The target is the association domain of calcium/calmodulin dependent protein kinase II, from bacteria.

Target sequence: MTQYVSSPQFRLKLILPLIFGLTLTACAPEPEVHAAQISEDEIQNLFERWNQSLQTGDPAAVTANYASNAVLLPTVSNKVRTNHTEIEDYFVHFLELSPHGRIDERHISVNDGIAIDTGIYTFDVTKDGEQKQVQARYNFVYERQNDGEWLIVNHHSSAMPEVIVDEPELLEDMLIEG

Starting minibinder sequence: MTPEEYFEEFLEAFKDNGDIEEAREILEEYLKDYGDGFDFFIDAIFTLDDPKEQQEFQRLFLEVR

Computed backbone of the complex, before any changes:
């Protein structure tokens, strides 16, 4: 005789718990936070975030892209900036020029919690309604912070060092006659 | 000397006379007195119209602390 009744109910019970168990285990997975890997597209977005912050006109907004222990070596100042106060002070002056940057050349390297973006960029700068361009070699080093945010820990910007000399004798005459 | 007086003396040496060593000395003394080249650099970029002069200025500025 039915060993203990309800053979169909045993099968139905097994199916229902398995379905619920699968549904419960299929609860939305945690967001995939990969502390070690940032994509090249995400690094490009870090530059765009920084560049857009320049256009706010707010030095504090720009400085927020930098870690508290960041170091800035700016193109147009000989002073190395080693804290937020000094970094913000640089951008108080730089933002007076309404700068807008673009990348001319980019090379990205990623290793664990460090991302390096190196290349050449150009800034359009404006003073008294006149626009000029300043081109520089750059290095952005980003580090993943404890909260998972990526911040600039090192930013170096340097002028283009090479001078094109058409005629050595002509150049020598200019320098010597001084 | 004021920042404006330094810049005018620099322009005379660098642009009018072509005396790069004097221009370098003036820029060095400016940086010694004021500690920051930002305003000087921007003034030069917006004053020097000749691309060759701008390149020479930027090279000189890079060479000076």
């Amino acid at each position: 005789m039915t060993q203990y009744v309800s053979s169909p109910q045993f099968r139905l019970k097994l199916i229902l718990p398995l379905i619920f168990g699968l549904t419960l285990t299929a609860c939305a997975p945690e967001p995939e936070v990969h502390a070690a890997q940032i994509s090249e597209d995400e690094i490009q977005n870090l530059f765009e975030r920084w560049n857009q912050s320049l256009q706010t006109g707010d030095p504090a907004a720009v400085t927020a892209n930098y870690a508290s222990n960041a170091v800035l070596l700016p193109t147009v100042s000989n002073k190395v900036r080693t804290n937020h106060t000094e970094i913000e002070d640089y951008f108080v002056h730089f933002l007076e020029l309404s700068p807008h940057g673009r990348i001319d050349e980019r090379h990205i390297s990623v290793n664990d919690g460090i991302a390096i973006d190196t290349g050449i960029y150009t800034f359009d700068v404006t003073k008294d309604g006149e626009q000029k361009q300043v081109q520089a070699r750059y290095n952005f080093v980003y580090e993943r912070q404890n909260d998972g945010e990526w911040l600039i820990v090192n930013h170096h910007s340097s002028a283009m060092p090479e001078v094109i000399v058409d005629e050595p004798e002509l150049l020598e005459d200019m320098l010597i006659e001084g | 000397m004021t920042p404006e007086e330094y810049f005018e003396e620099f322009l005379e040496a660098f642009k009018d006379n072509g005396d790069i060593e004097e221009a370098r000395e003036i820029l060095e003394e400016y940086l010694k007195d004021y500690g920051d080249g930002f305003d000087f650099f921007i003034d030069a970029i917006f004053t020097l119209d000749d691309p060759k002069e701008q390149q020479e200025f930027q090279r000189l500025f890079l060479e000076v602390r």

All structures here are computed, and every effect on binding is inferred from those models rather than measured.

Q58F with N62 replacing Leu62 (L62N): a better binder, by prediction. Both positions lie in the binder's fourth helix. Gln58 only grazes the target's Gln135 and Ala159, whereas Phe58 lies against Ala159, Met160 and Pro161, a nonpolar stretch that suits an aromatic ring. Leu62 rests on the target's Pro161, and Asn62 trades that contact for a hydrogen bond to the backbone of Ala159. Elsewhere, the binder's Gly37 and Arg65 gain contacts with the target's Asn78, and its Phe41 reaches Ala159. Either mutation could be responsible for the gain, since they arrive together. This design becomes the template, the best so far and the basis for the next mutations.

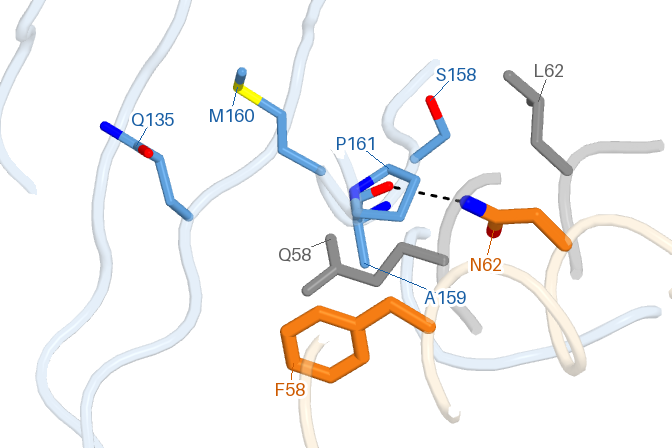
Q58F and L62N near the target's Ala159, Met160 and Pro161, with old side chains in gray, new ones in orange and target residues in blue. In every panel, a dashed line is a polar contact in that particular model; the discussion ignores those that don't recur across predictions.

The short version for K52Q with Q55H: likely much worse binding. In the template, Lys52 in the fourth helix has no lasting contact with the target, and Gln55 just brushes the target's Pro161, Val163 and Ile164. The variant cannot be placed on the target with any confidence, so there are no new contacts to compare. Such light involvement does not explain so large a loss, and neither mutation can be singled out. The template stays.

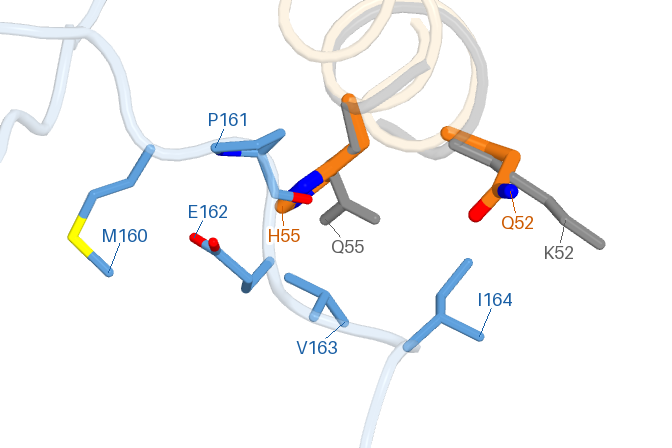
Q55H and K52Q, overlaid on the template's pose, with the target's Met160 to Ile164.

Assuming the binder acquires N62I, the complex with the target is predicted to be far less stable. The amide of Asn62 hydrogen-bonds to the backbone of the target's Ala159, which the hydrocarbon side chain of isoleucine cannot do, and the modelled binding mode becomes unreliable. The missing bond is a plausible cause, though probably not the whole of it, since the starting design docks with leucine here. Isoleucine also branches at its beta carbon, close to the backbone, which may fit this helical site poorly. Asn62 is kept.

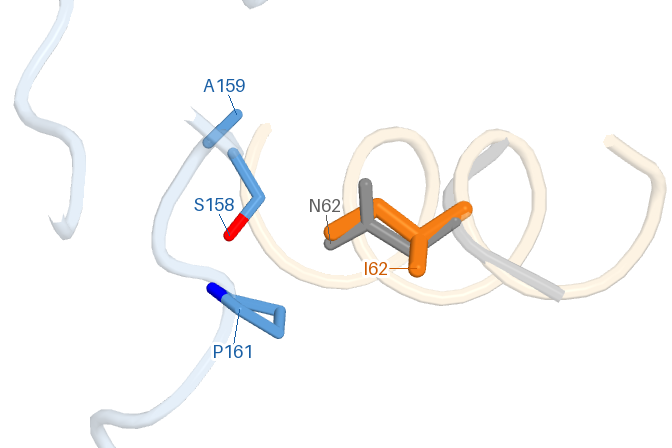
N62I, overlaid on the template's pose, beside the target's Ser158, Ala159 and Pro161.

D16E: a better binder, according to the model. Position 16 is in the binder's first helix, and neither aspartate nor glutamate makes steady contact with the target, so the contacts do not explain the gain. Glutamate keeps the negative charge and is generally more comfortable in a helix, so it may help by steadying the binder's own fold. Glu16 joins the template.

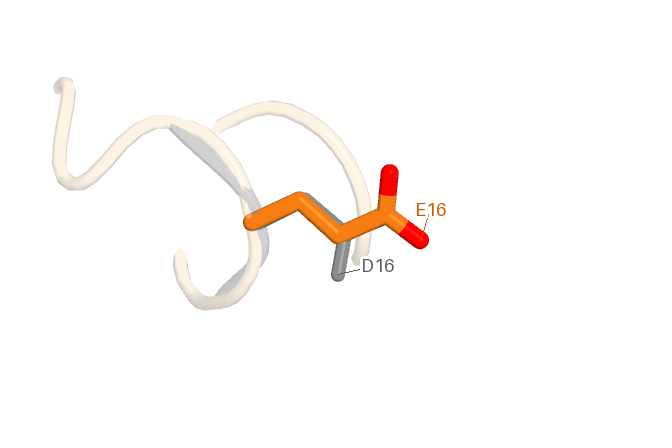
D16E, with the previous binder overlaid on the new pose and no target residue near enough to show.

For F41I, the short version is likely worse binding. From the binder's third helix, Phe41 touches the target's Val76 and Ala159, while Ile41 reaches only Val76. The surroundings shift as well. The binder's Ile45 gains contact with Lys132 and Val134, and its Phe61 moves from Ser77 to Asn78, but Gln55 loses the target's Glu162 and Phe58 loses Met160. A shorter, beta-branched side chain seems to fill this space less well, with effects that spread to the fourth helix. The template keeps Phe41.

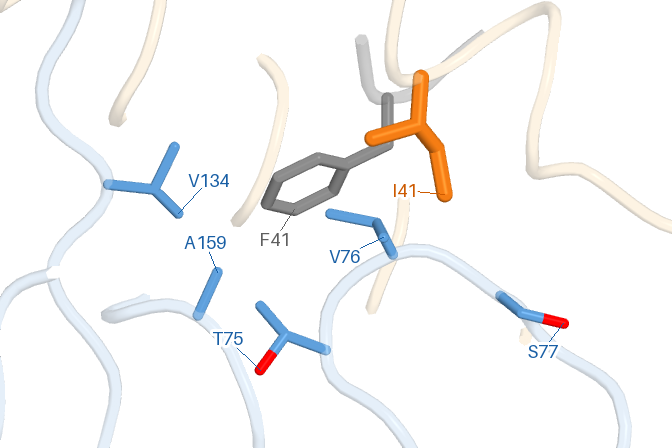
F41I among the target's Val76, Ser77, Val134 and Ala159.

If the binder acquires F38G, the complex is expected to be about as stable as before. Phe38, in the third helix, nestles among the target's Val76, Tyr90, His93 and Phe94, and glycine leaves only glancing contact with Val76, Ser77 and His93. Nearby, the binder's Asp36 gains contact with Ser77 and a hydrogen bond to the backbone of Asn78, and Phe61 also reaches Asn78. Gly35, however, loses its bond to Asn78, and Arg65 leaves Ser158. The new contacts may offset the missing ring, but the lesson is that a well-surrounded residue need not be indispensable in a prediction. With nothing gained, Phe38 stays.

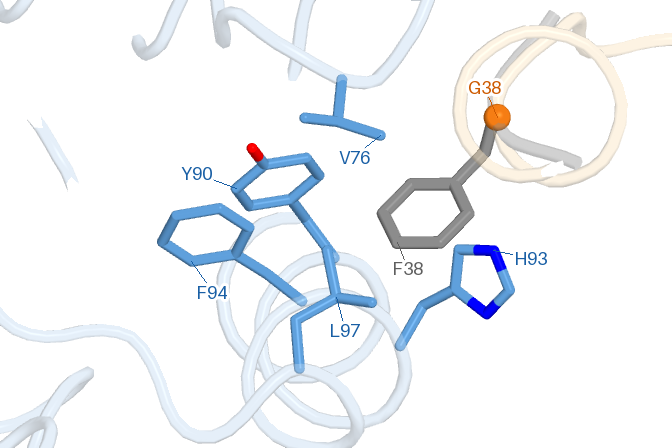
F38G facing the target's Val76, Tyr90, His93, Phe94 and Leu97.

F61W: a better predicted binder. Phe61, in the fourth helix, sits against the target's Val76 and Ser77. Trp61 lies along Ser77 and Asn78 and forms a hydrogen bond to the backbone of Thr75. Tryptophan offers a broader ring and an NH donor that phenylalanine lacks, a combination that plausibly suits a loop with polar side chains and an accessible backbone. Trp61 is carried into the template.

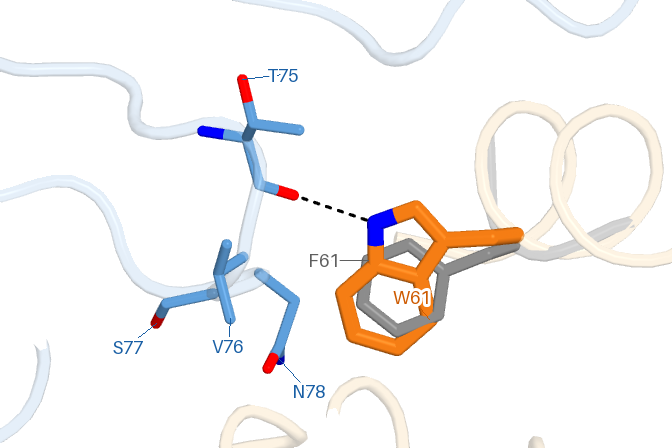
F61W along the target's Thr75 to Asn78, with the previous binder overlaid on the new pose.

The short version for N17E: likely no real change in binding. Like its neighbour at position 16, this first-helix residue makes no steady contact with the target before or after mutation. A contact between the binder's Leu31 and the target's Asn78 disappears at no evident cost. The added negative charge has no apparent partner on the target, and the template keeps Asn17.

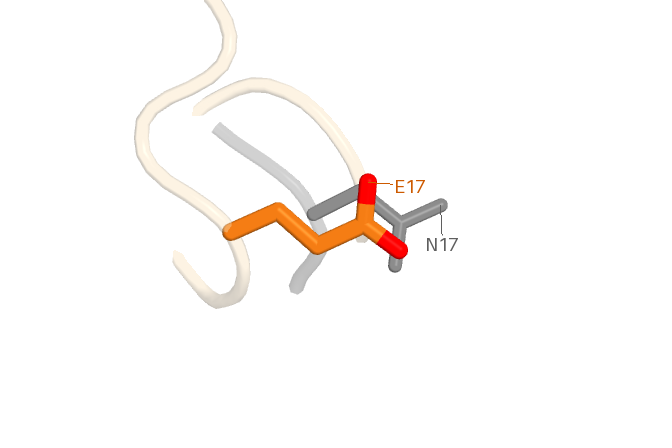
N17E, with no target residue within drawing range.

Assuming the binder acquires Q54Y and N62L, the modelled complex will be much less stable. In the fourth helix, Gln54 scarcely meets the target's Lys132, whereas Tyr54 hydrogen-bonds to it, and the backbone of the binder's Leu48 does too. Leu62 returns to the target's Pro161 and gives up the bond to Ala159. The binder's Arg65 also loses its hold on Ser157 and Ser158, and Leu31 leaves Asn78. The two mutations cannot be separated, but this is another large loss accompanying a hydrophobic replacement of Asn62, which suggests that its backbone bond matters. New hydrogen bonds elsewhere do not rescue the design, and the template is unchanged.

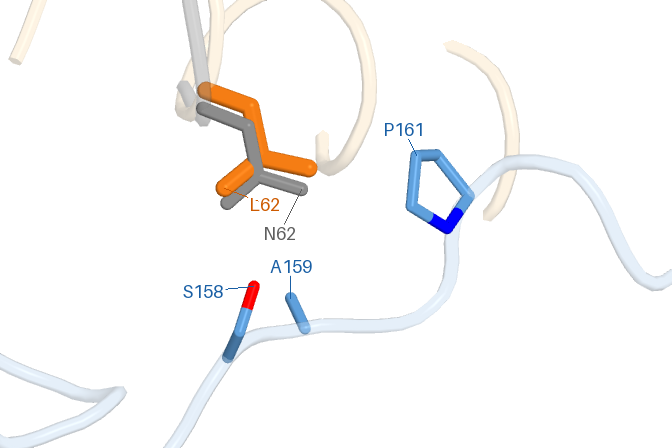
N62L next to the target's Ser158, Ala159 and Pro161.

F41M with R65S: a better binder, as computed. Phe41 by now touches the target's Val76 and Val134. Met41 keeps Val76, while the binder's Ile45 picks up Val134. At the binder's C terminus, Arg65 hydrogen-bonds to the backbones of the target's Pro74 and Ser157 and leans on Asn78 and Ser158, and Ser65 retains only Asn78. Trp61 also loses its bond to Thr75, and Leu31 its contact with Asn78. These mostly lost contacts do not account for the improvement. Flexible methionine or a smaller terminal residue might let the helices settle more easily, but neither is tested alone. Both enter the template.

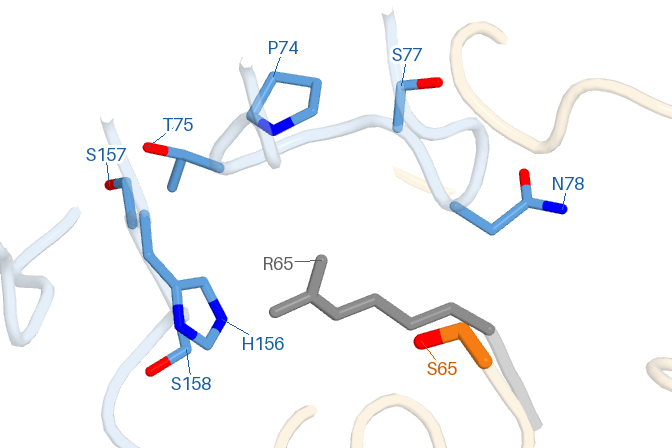
R65S near the target's Pro74, Asn78, Ser157 and Ser158.

For M41I, the short version is likely far worse binding. Both side chains touch the target's Val76, so the visible difference lies elsewhere: the binder's Gln55 loses Pro161 and Val163, and Phe58 loses Met160. This echoes F41I, which also loosens those two fourth-helix residues. Phenylalanine and methionine are both longer than isoleucine and unbranched at the beta carbon, so shape probably matters at position 41 as well as hydrophobicity. Met41 remains.

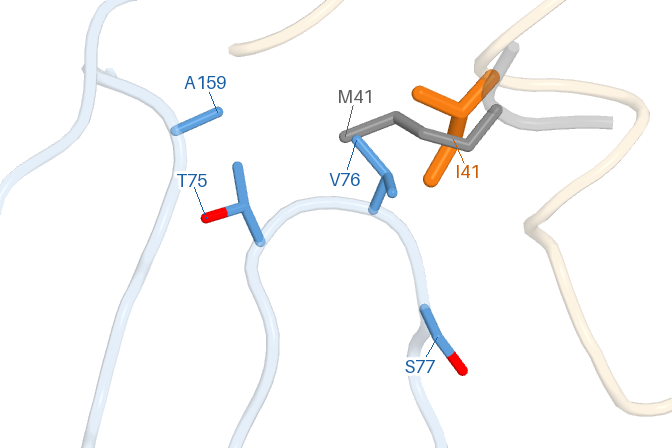
M41I beside the target's Thr75, Val76, Ser77 and Ala159.

Should the binder acquire K52E, the complex is predicted to be about as stable as before. Neither lysine nor glutamate at this fourth-helix position engages the target steadily, which fits its tolerance of a full charge reversal. This hints that Q55H is the more damaging half of the earlier pair with K52Q, although glutamine is never tried alone. The template keeps Lys52.

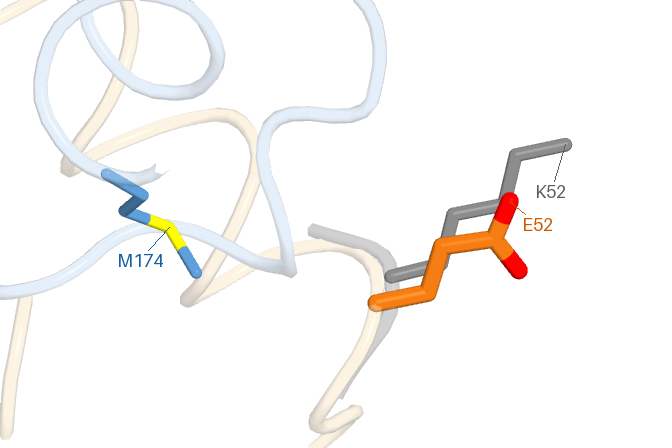
K52E, shown with the target's Met174.

N17E, now on the template containing Met41 and Ser65: essentially no change in predicted binding. Again, neither asparagine nor glutamate makes lasting contact with the target. The same result in two backgrounds suggests that this exchange matters little to the interface, and it is not adopted.

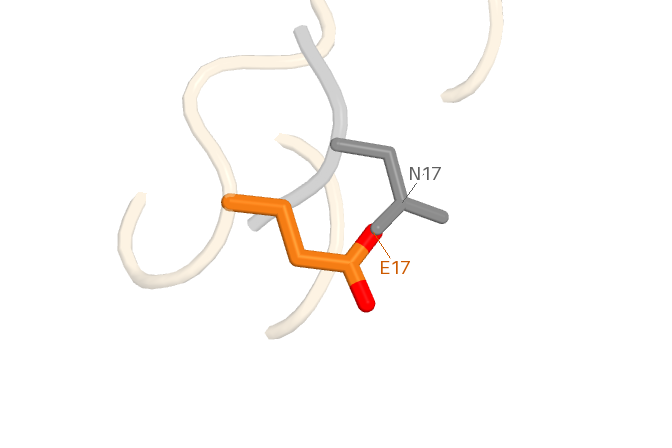
N17E in the binder's first helix, with no target residue close enough to draw.

The short version for F58L: likely little or no change in binding. Phe58 spans the target's Ala159, Met160 and Pro161, while the smaller leucine touches only Pro161. A nonpolar contact with the proline may therefore supply most of what this position offers, without any need for an aromatic ring. Phe58 stays in the template.

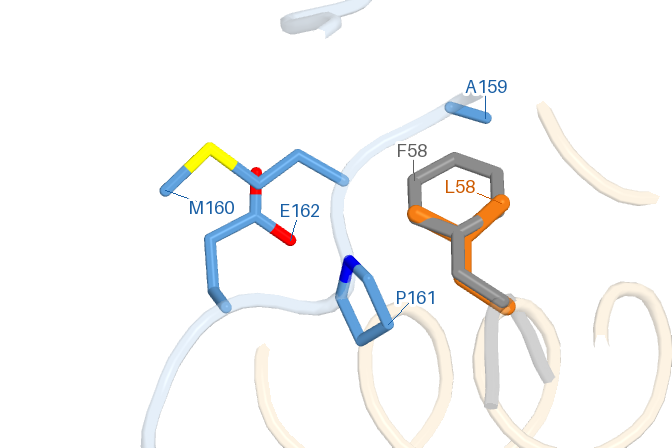
F58L alongside the target's Ala159 to Glu162.

Assuming the binder acquires K52E and E53V, the complex is expected to be far less stable. Neither Lys52 nor Glu53 has a steady target contact in the template, yet the variant has no trustworthy docked arrangement. Because K52E alone is neutral on this same template, suspicion falls on E53V, by itself or in combination. Interface contacts offer no explanation, but valine favors helices less than glutamate does and may unsettle the fourth helix. Neither mutation is kept.

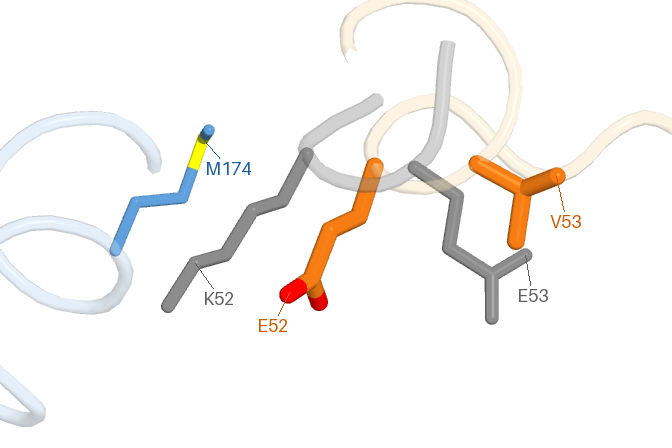
K52E and E53V, overlaid on the template's pose, with the target's Met174.

The best design overall is the template formed by F41M and R65S, which also carries D16E, Q58F, F61W and L62N. It is predicted to bind far better than the starting design, and its interface is modelled with confidence.

Final minibinder sequence: MTPEEYFEEFLEAFKENGDIEEAREILEEYLKDYGDGFDFMIDAIFTLDDPKEQQEFFRLWNEVS

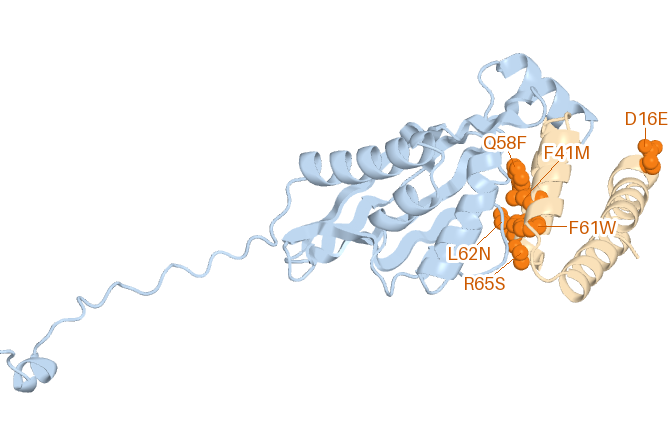
The final complex, with the target in pale blue, the binder in pale orange and the side chains that differ from the start as orange spheres.

Against this target, the predictions favor a binder whose third helix covers a largely hydrophobic surface. Met41 and Ile42 meet the target's Val76, Ile42 also reaches Leu97, and Ile45 and Phe46 lie on the strands around Val125, Lys132 and Val134. Phe38 occupies the patch by Tyr90, His93 and Phe94, although glycine is tolerated there. Around the edges, the binder's Asp36, Asp43 and Asp49 pair with the target's Arg81, Lys127 and Lys132, and the backbones of Gly35 and Gly37 bond to Asn78. The value of those acidic residues, like that of positions 42, 45 and 46, is untested by mutation.

The clearest predicted preferences are for methionine or phenylalanine at position 41, tryptophan at 61 along the target's Ser77 and Asn78, and asparagine at 62 to bond with the backbone of Ala159. Phenylalanine or leucine serves at 58 against Pro161, serine is accommodated at 65, and glutamate is favored at 16, away from the interface. The predictions argue against isoleucine at 41 and hydrophobic replacements for Asn62. Less certainly, since these changes come only in pairs, they also discourage histidine in place of Gln55 and valine in place of Glu53.